# Substitutions in a minibinder against a NIPSNAP protein

The target, a NIPSNAP protein from Propionibacteriales (possibly one domain of it): MFFRCDRYVVVDGKADAFTAFFTRHVLPVREKYGARLVGRWQTEDEVEVLVIWAYESRQAAEEADRLVEQDPATAEARAFLERYLEPICVEQAQLPLYSTVPLGQTALRGLAFR

The starting design, a 67-residue minibinder: MKYLEESLLTLVDEKGEPFVIESVFFIVDGKEYLIRAKLYWKGKTYKGIDLDPNSPAYKIFRELRKQ

A model of the two together, with the target as the first chain:
């Protein structure tokens, strides 16, 4: 199991726009290629957002990234952002994460939002 | 039967900094409903934002709190 955190710094006042964009344009294409959403969290001021994904392996994550980039939905998402001419994020980073213990299904149950 | 269950998961970044993920479930007749999610990293507290207001779990929790 490979975990990765995507960290976003959102433009102040744009948290709802980020959530709408993420939900409509990011999540579906990531899930299409084998990403599992562990969760999404934000600071109280809504400026910093963390998204954690799980993949079968690091190699699966790398292949998923390649396929997502090639998917027409990704080009559509970019076109959507350009049409509004407003930035939603000022900063973005990716952080590989490692489990300190072997994960069972009970531990993964605590990771999933339903 | 109705009760709360907590789950804690720790992941670490490449620098060894922990991401501590706390989840609280409401258990109703063997079904699990996520009602609170928090993440702790670098001394900050992050609140879960994928508690979909239209999810069955969130709707059930809201109805139970109104009683």

The site spans the target's strands, including hydrophobic W41, L50, L97 and Y98 and charged R40 and E48, along with helices and loops bearing F22, T106 and R109. All structures and binding outcomes here are computed, not measured.

Each trial alters the working design, the best binder so far. Substitutions carry forward only when they improve predicted binding.

## Trial 1

Binder S7 grazes target G110, while binder I49 packs against target R40, W41 and Q42 and pairs backbones with R40. Is a colleague right that S7E/I49P binds more poorly?

Prediction: No, binding is comparable, so the starting design stays. Binder E7 only brushes target A107 and R109. Proline, lacking an amide hydrogen, loses the backbone bond and most of the packing, apparently at little cost.

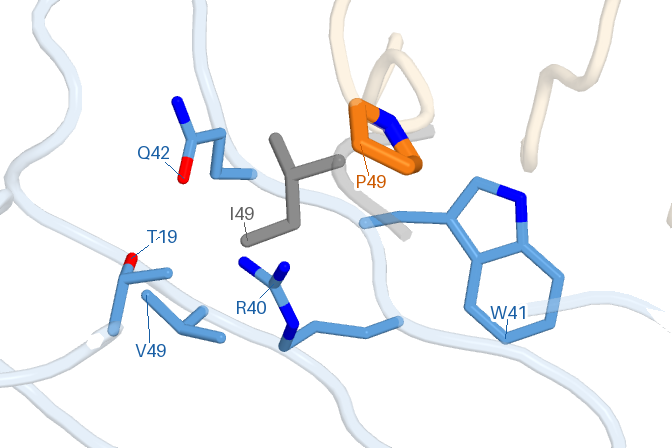
I49P near target R40, W41 and Q42, with the old side chain gray, the new orange and target residues blue. Here and below, any dashes link polar atoms that lie close in one sampled model; the description keeps to bonds found in a majority of the models.

## Trial 2

Binder D13 skims target P96 through Y98; binder E14 rests on P96 and hydrogen-bonds to Y98. Would D13Y/E14T bind less well than the working design?

Prediction: Yes, far less well. No reliable pose emerges, so the new contacts are unknown. Threonine may be too short to replace the glutamate, but either substitution could be responsible.

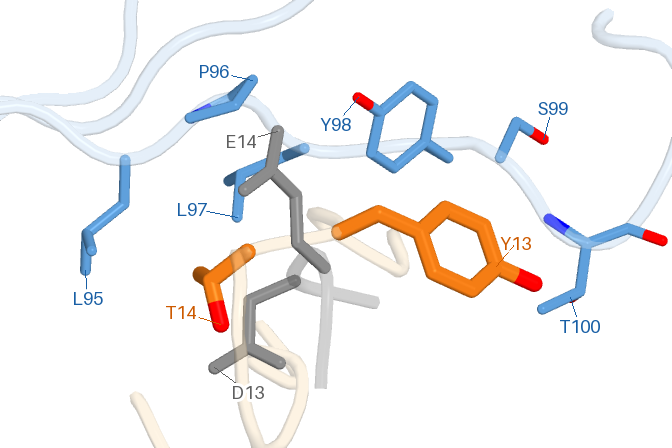
D13Y/E14T laid onto the earlier pose, beside target L95 through T100.

## Trial 3

Binder K47 pairs backbones with target Q42 and forms a salt bridge with target E44; binder K2 and V20 make no lasting contact. Could K2A/V20I/K47T weaken the interaction?

Prediction: Unlikely; it should stay similar. Binder T47 keeps the backbone bond without the salt bridge, suggesting that this charge pair is dispensable here.

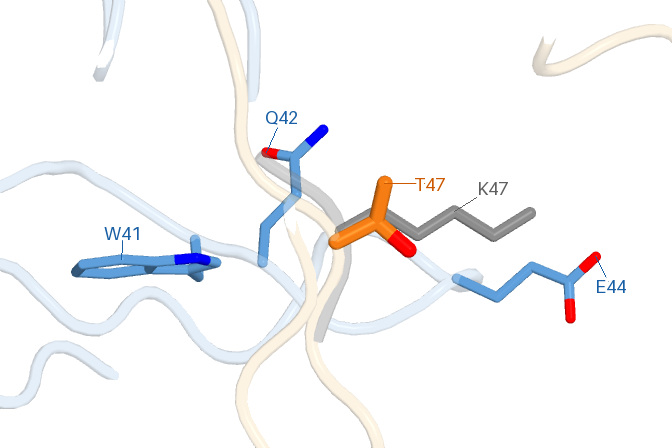
K47T beside target W41, Q42 and E44.

## Trial 4

Binder Y46 lies against target W41, Q42, T43 and L50 and hydrogen-bonds to target E48; binder I49 covers target R40 through Q42. Is the binder improved by Y46F/I49E?

Prediction: It appears so, and this becomes the working design. Binder F46 retains the packing without the hydrogen bond, so the ring probably matters more than the hydroxyl. Binder E49 keeps the backbone bond to R40, and binder R36 gains a hydrogen bond with target W41. Neither substitution can be credited alone.

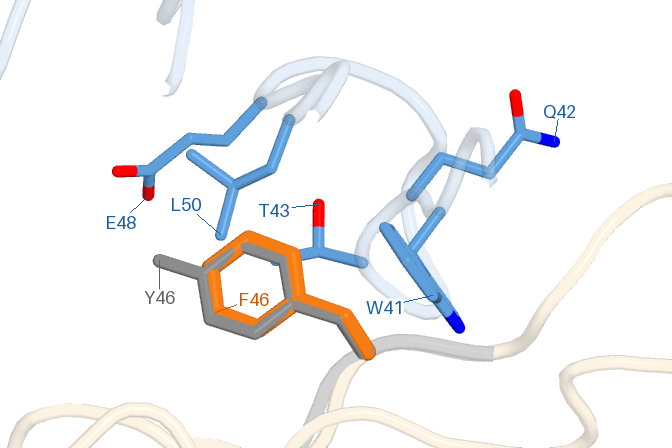
Y46F among target W41, T43, E48 and L50.

## Trial 5

Binder S7 now grazes target T106, while binder A37 and K38 scarcely reach target W41. How does binding shift, if at all, with S7E/A37N/K38L?

Prediction: It shifts upward, giving a new working design. Binder E7 nestles against target G104 and T106 and hydrogen-bonds to the backbone of T106 and A107, plausibly because a carboxylate suits the exposed amides at a helix's start. Binder E5 also engages target T106 and R109, while binder N37 and L38 stay peripheral and E49 loses its backbone bond. S7E brings no gain alongside I49P in trial 1, so context seems to matter.

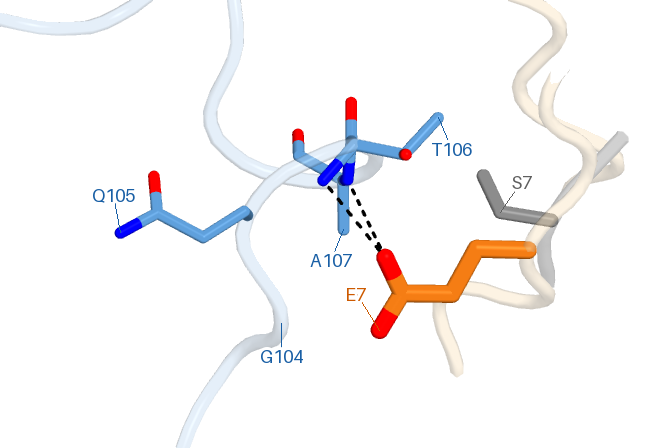
S7E beside target G104 through A107.

## Trial 6

Binder E7 bonds to the target backbone, binder L38 brushes target W41, and binder F46 covers the patch around it. Is it true, as a colleague thinks, that E7S/L38R/F46Y binds more poorly?

Prediction: Yes, it does. Binder S7 loses steady contact, R38 stays marginal, and Y46 regains its bond to target E48. That bond apparently cannot make up for losing the glutamate's hold.

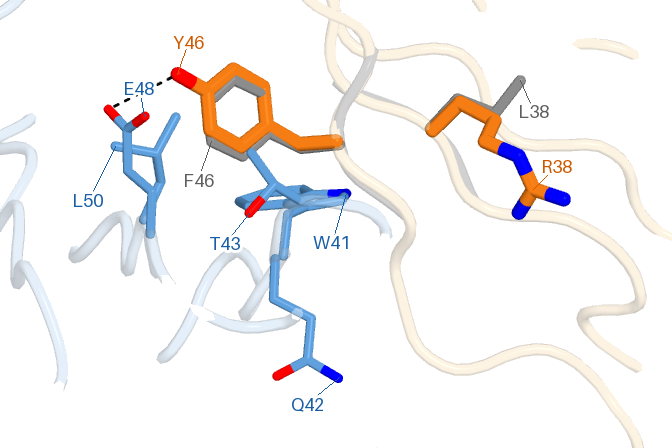
F46Y/L38R near target W41, E48 and L50.

## Trial 7

Binder F19 sits against target C5, L50 and L97, and binder I21 against target W41. Would F19I/I21V bind less well?

Prediction: Yes, less well. Binder I19 reaches only L97, though binder V21 still meets W41. The smaller side chains probably leave this hydrophobic face underfilled.

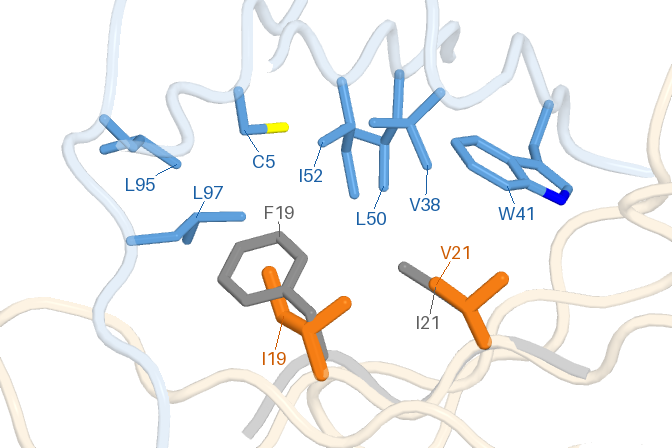
F19I/I21V facing target C5, W41, L50 and L97.

## Trial 8

Binder R36 hydrogen-bonds to the backbone of target V38, A107 and R109. Binder T45 skims target Q42 and T43, and binder L51 leans on target F22 and R40. Could R36S/T45N/L51Y weaken the interaction?

Prediction: Yes, it likely does. Binder S36 and Y51 both disengage, while N45 changes little. Serine presumably cannot span the gap that arginine bridges, and tyrosine may fit leucine's place poorly.

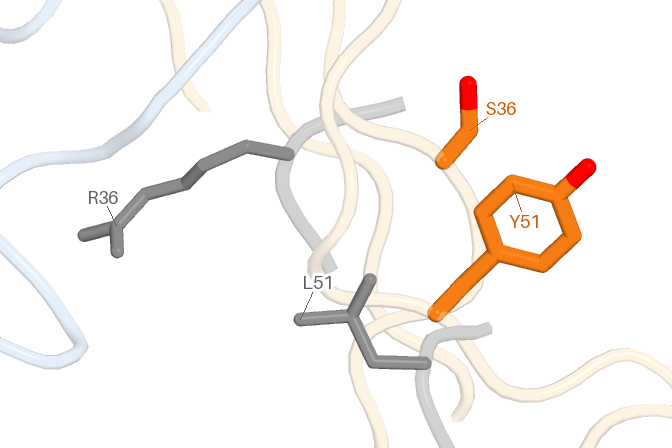
R36S/L51Y, with the old binder laid onto the new pose and no target residues drawn.

## Trial 9

Binder L11 nestles among target F3, I52 and L97 through S99. Binder L39 meets target W41 and L50, and binder L51 meets target F22 and R40. Is the binder improved by L11F/L39F/L51E?

Prediction: It appears not; binding worsens greatly. Binder F11 loses target I52, which binder F39 picks up, and binder E51 loses contact. The rings may crowd the interface, and a carboxylate seems a poor partner for F22, even with R40 nearby.

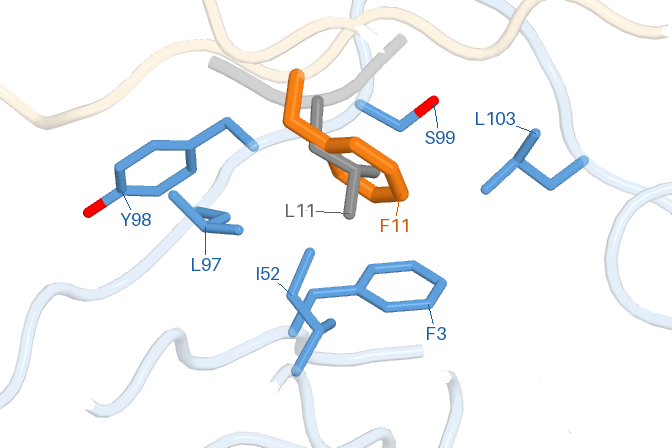
L11F among target F3, I52, L97 and Y98.

## Trial 10

Binder E7 holds the backbone of target T106 and A107, while binder D13 lightly touches target P96 through Y98. Which way, if any, does E7H/D13W move binding?

Prediction: Downward. Binder H7 touches T106 without those hydrogen bonds. Binder W13 reaches target L95, but neighboring E14 loses its bond to target Y98. The added packing probably fails to repay the lost polar contacts.

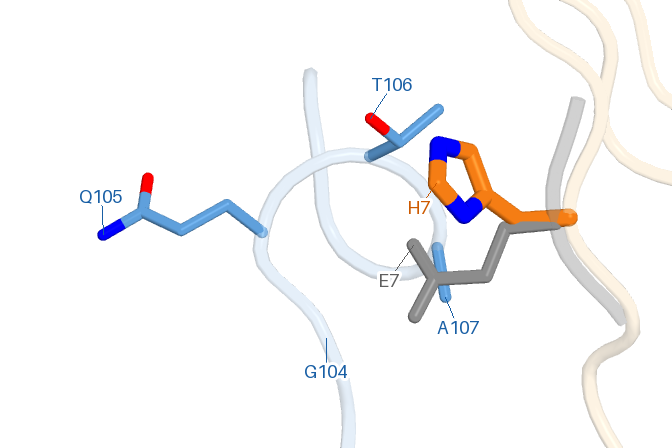
E7H beside target G104 through A107.

## Trial 11

Binder E5 bonds to target T106 and R109, binder E7 to the nearby target backbone, and binder K44 forms a salt bridge with target E48. A colleague expects poorer binding from E5D/E7I/K44H; is that so?

Prediction: Yes, much poorer, and the pose shifts. Binder D5 keeps only the R109 salt bridge, I7 moves against target G110, and binder H44 disengages. Shorter reach, lost hydrogen bonding and lost charge may all contribute.

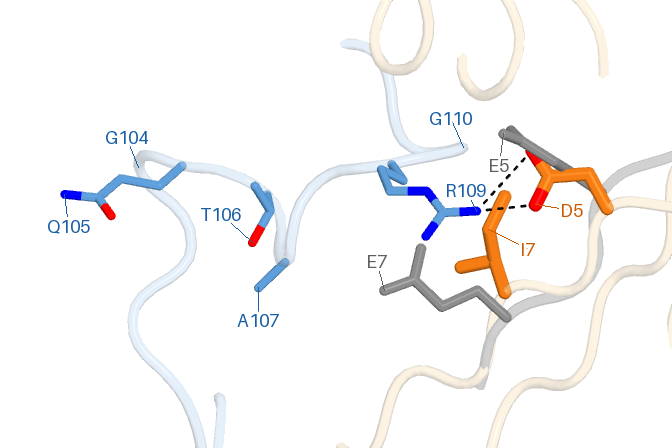
E7I/E5D near target T106, A107, R109 and G110.

## Trial 12

Binder L11 occupies the patch around target F3 and Y98, binder L34 rests on target R109, and binder L38 grazes target W41. Would L11Y/L34Q/L38T bind less well?

Prediction: Yes, by a wide margin. Binder Y11 loses Y98, Q34 loses R109, and T38 remains peripheral. As in trial 9, a ring at position 11 accompanies a loosening of binder E7, suggesting a poor fit, though neither trial isolates it.

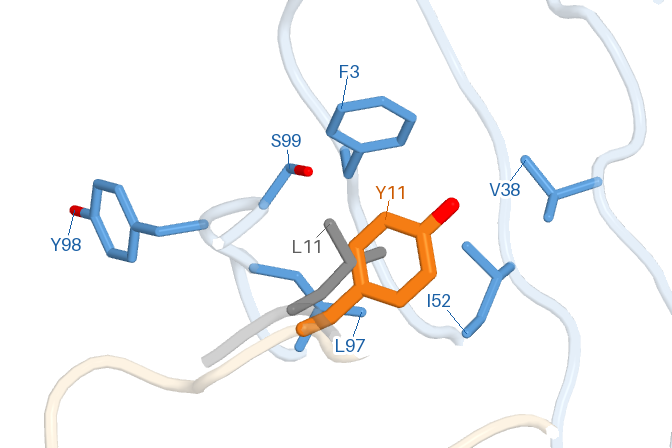
L11Y among target F3, I52, L97 and Y98.

## Trial 13

Binder V12 pairs backbones with target Y98 and packs against Y98 and T100; binder K47 bonds to target Q42 and E44. Could V12K/K47S weaken the interaction?

Prediction: Yes, it probably does. The backbone bonds survive, but binder K12 loses the Y98 packing and S47 lacks the salt bridge. Since trial 3 tolerates losing that bridge, position 12 is the likelier cause.

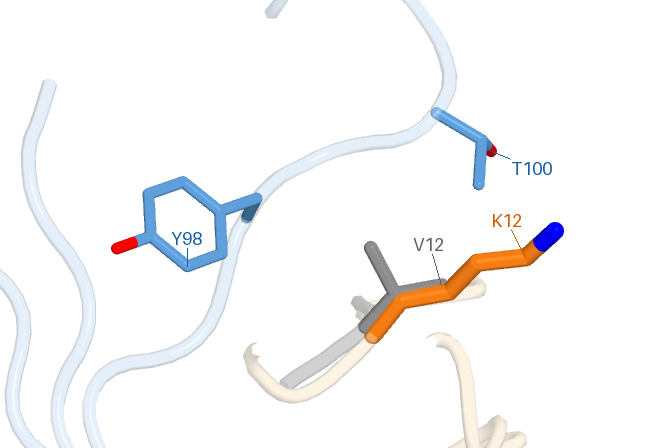
V12K beside target Y98 and T100.

## Trial 14

Binder V12 and E14 both press against target Y98, and E14 also hydrogen-bonds to it and touches target P96. Does V12L/E14W improve the binder?

Prediction: It appears not; binding is far worse. Binder L12 keeps the backbone bond but not the Y98 packing, and W14 only skims the surface. Together with trial 2, this suggests that the glutamate's hold on Y98 matters.

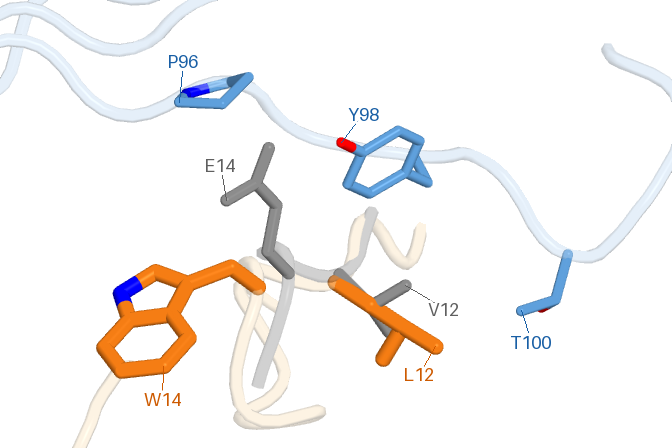
V12L/E14W beside target P96, Y98 and T100.

## Trial 15

Binder L39 contacts target W41 and L50, and binder L51 contacts target F22 and R40. How does binding change, if at all, with L39M/L51H?

Prediction: It declines. Binder M39 keeps the same partners, whereas H51 trades its own for target L27. Lost packing at F22 and R40 is a plausible cause, consistent with trials 8 and 9.

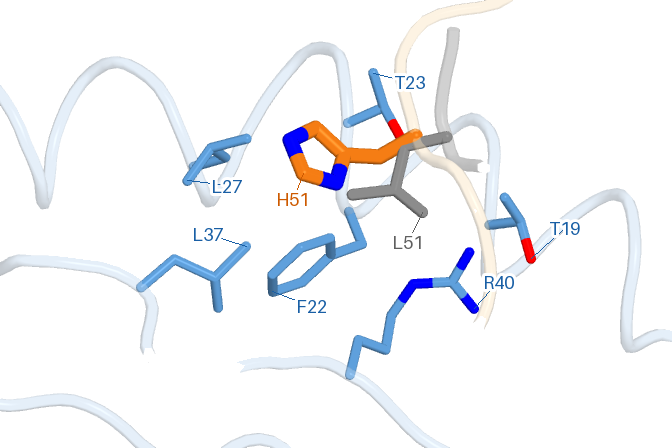
L51H near target F22, L27 and R40.

## Trial 16

Binder E5 engages target T106 and R109, binder I21 touches target W41, and binder K47 bonds to target Q42 and E44. Is a colleague correct to expect poorer binding from E5S/I21V/K47Q?

Prediction: Yes, far poorer. Binder S5 still bonds to T106, V21 still meets W41, and Q47 adds a bond to the E44 backbone, but the salt bridges to R109 and E44 vanish. Losing R109 may matter more, though these contacts do not fully explain so large a drop.

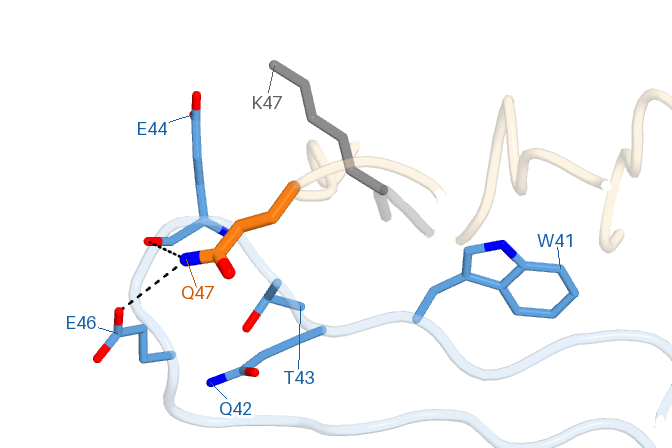
K47Q beside target Q42, T43 and E44.

## Trial 17

Binder V12 lies on target Y98 and T100, binder R36 bridges target V38, A107 and R109, and binder F46 covers target W41 through T43, E48 and L50. Would V12I/R36A/F46A bind less well?

Prediction: Yes, much less well, with a shifted pose. Binder I12 keeps only its backbone bond, A36 disengages, and A46 reaches just target W41 and T43. Trimming two large side chains likely removes support for the pose.

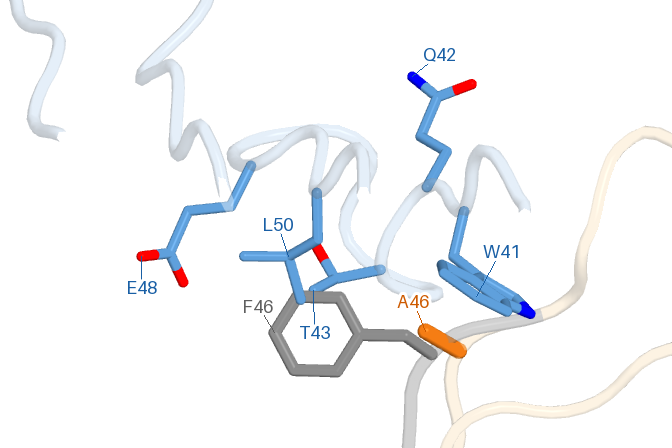
F46A among target W41, T43, E48 and L50.

## What the target wants

The best design comes from trial 5. It carries S7E/A37N/K38L/Y46F/I49E and is predicted to bind far better than the start, with a confidently modelled interface.

Its sequence: MKYLEEELLTLVDEKGEPFVIESVFFIVDGKEYLIRNLLYWKGKTFKGEDLDPNSPAYKIFRELRKQ

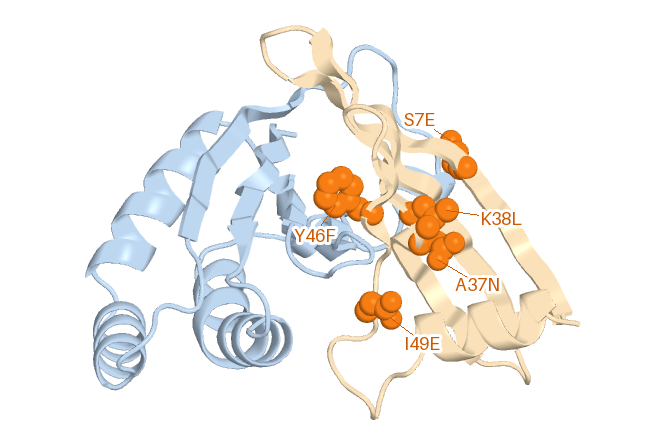
The final complex, target pale blue and binder pale orange, with side chains that differ from the start as orange spheres.

The predictions favor a binder that pairs backbones with target Y98 and Q42 through positions 12 and 47 and fills the hydrophobic face between them. There the favored binder residues are leucine at 11 and 39, valine at 12, isoleucine at 21 and phenylalanine at 19 and 46, with leucine at 51 covering target F22.

Around that core, they favor long, charged side chains: glutamate at 5 for target R109, at 7 for the backbone of target T106 and A107, and at 14 for target Y98, plus arginine at 36 to bridge separate stretches of target backbone.

They disfavor aromatic rings at binder position 11, smaller side chains at 19 or 36, alanine at 46, polar groups at 51, and replacement of V12 or those glutamates. Because every trial combines substitutions, each of these preferences remains an inference.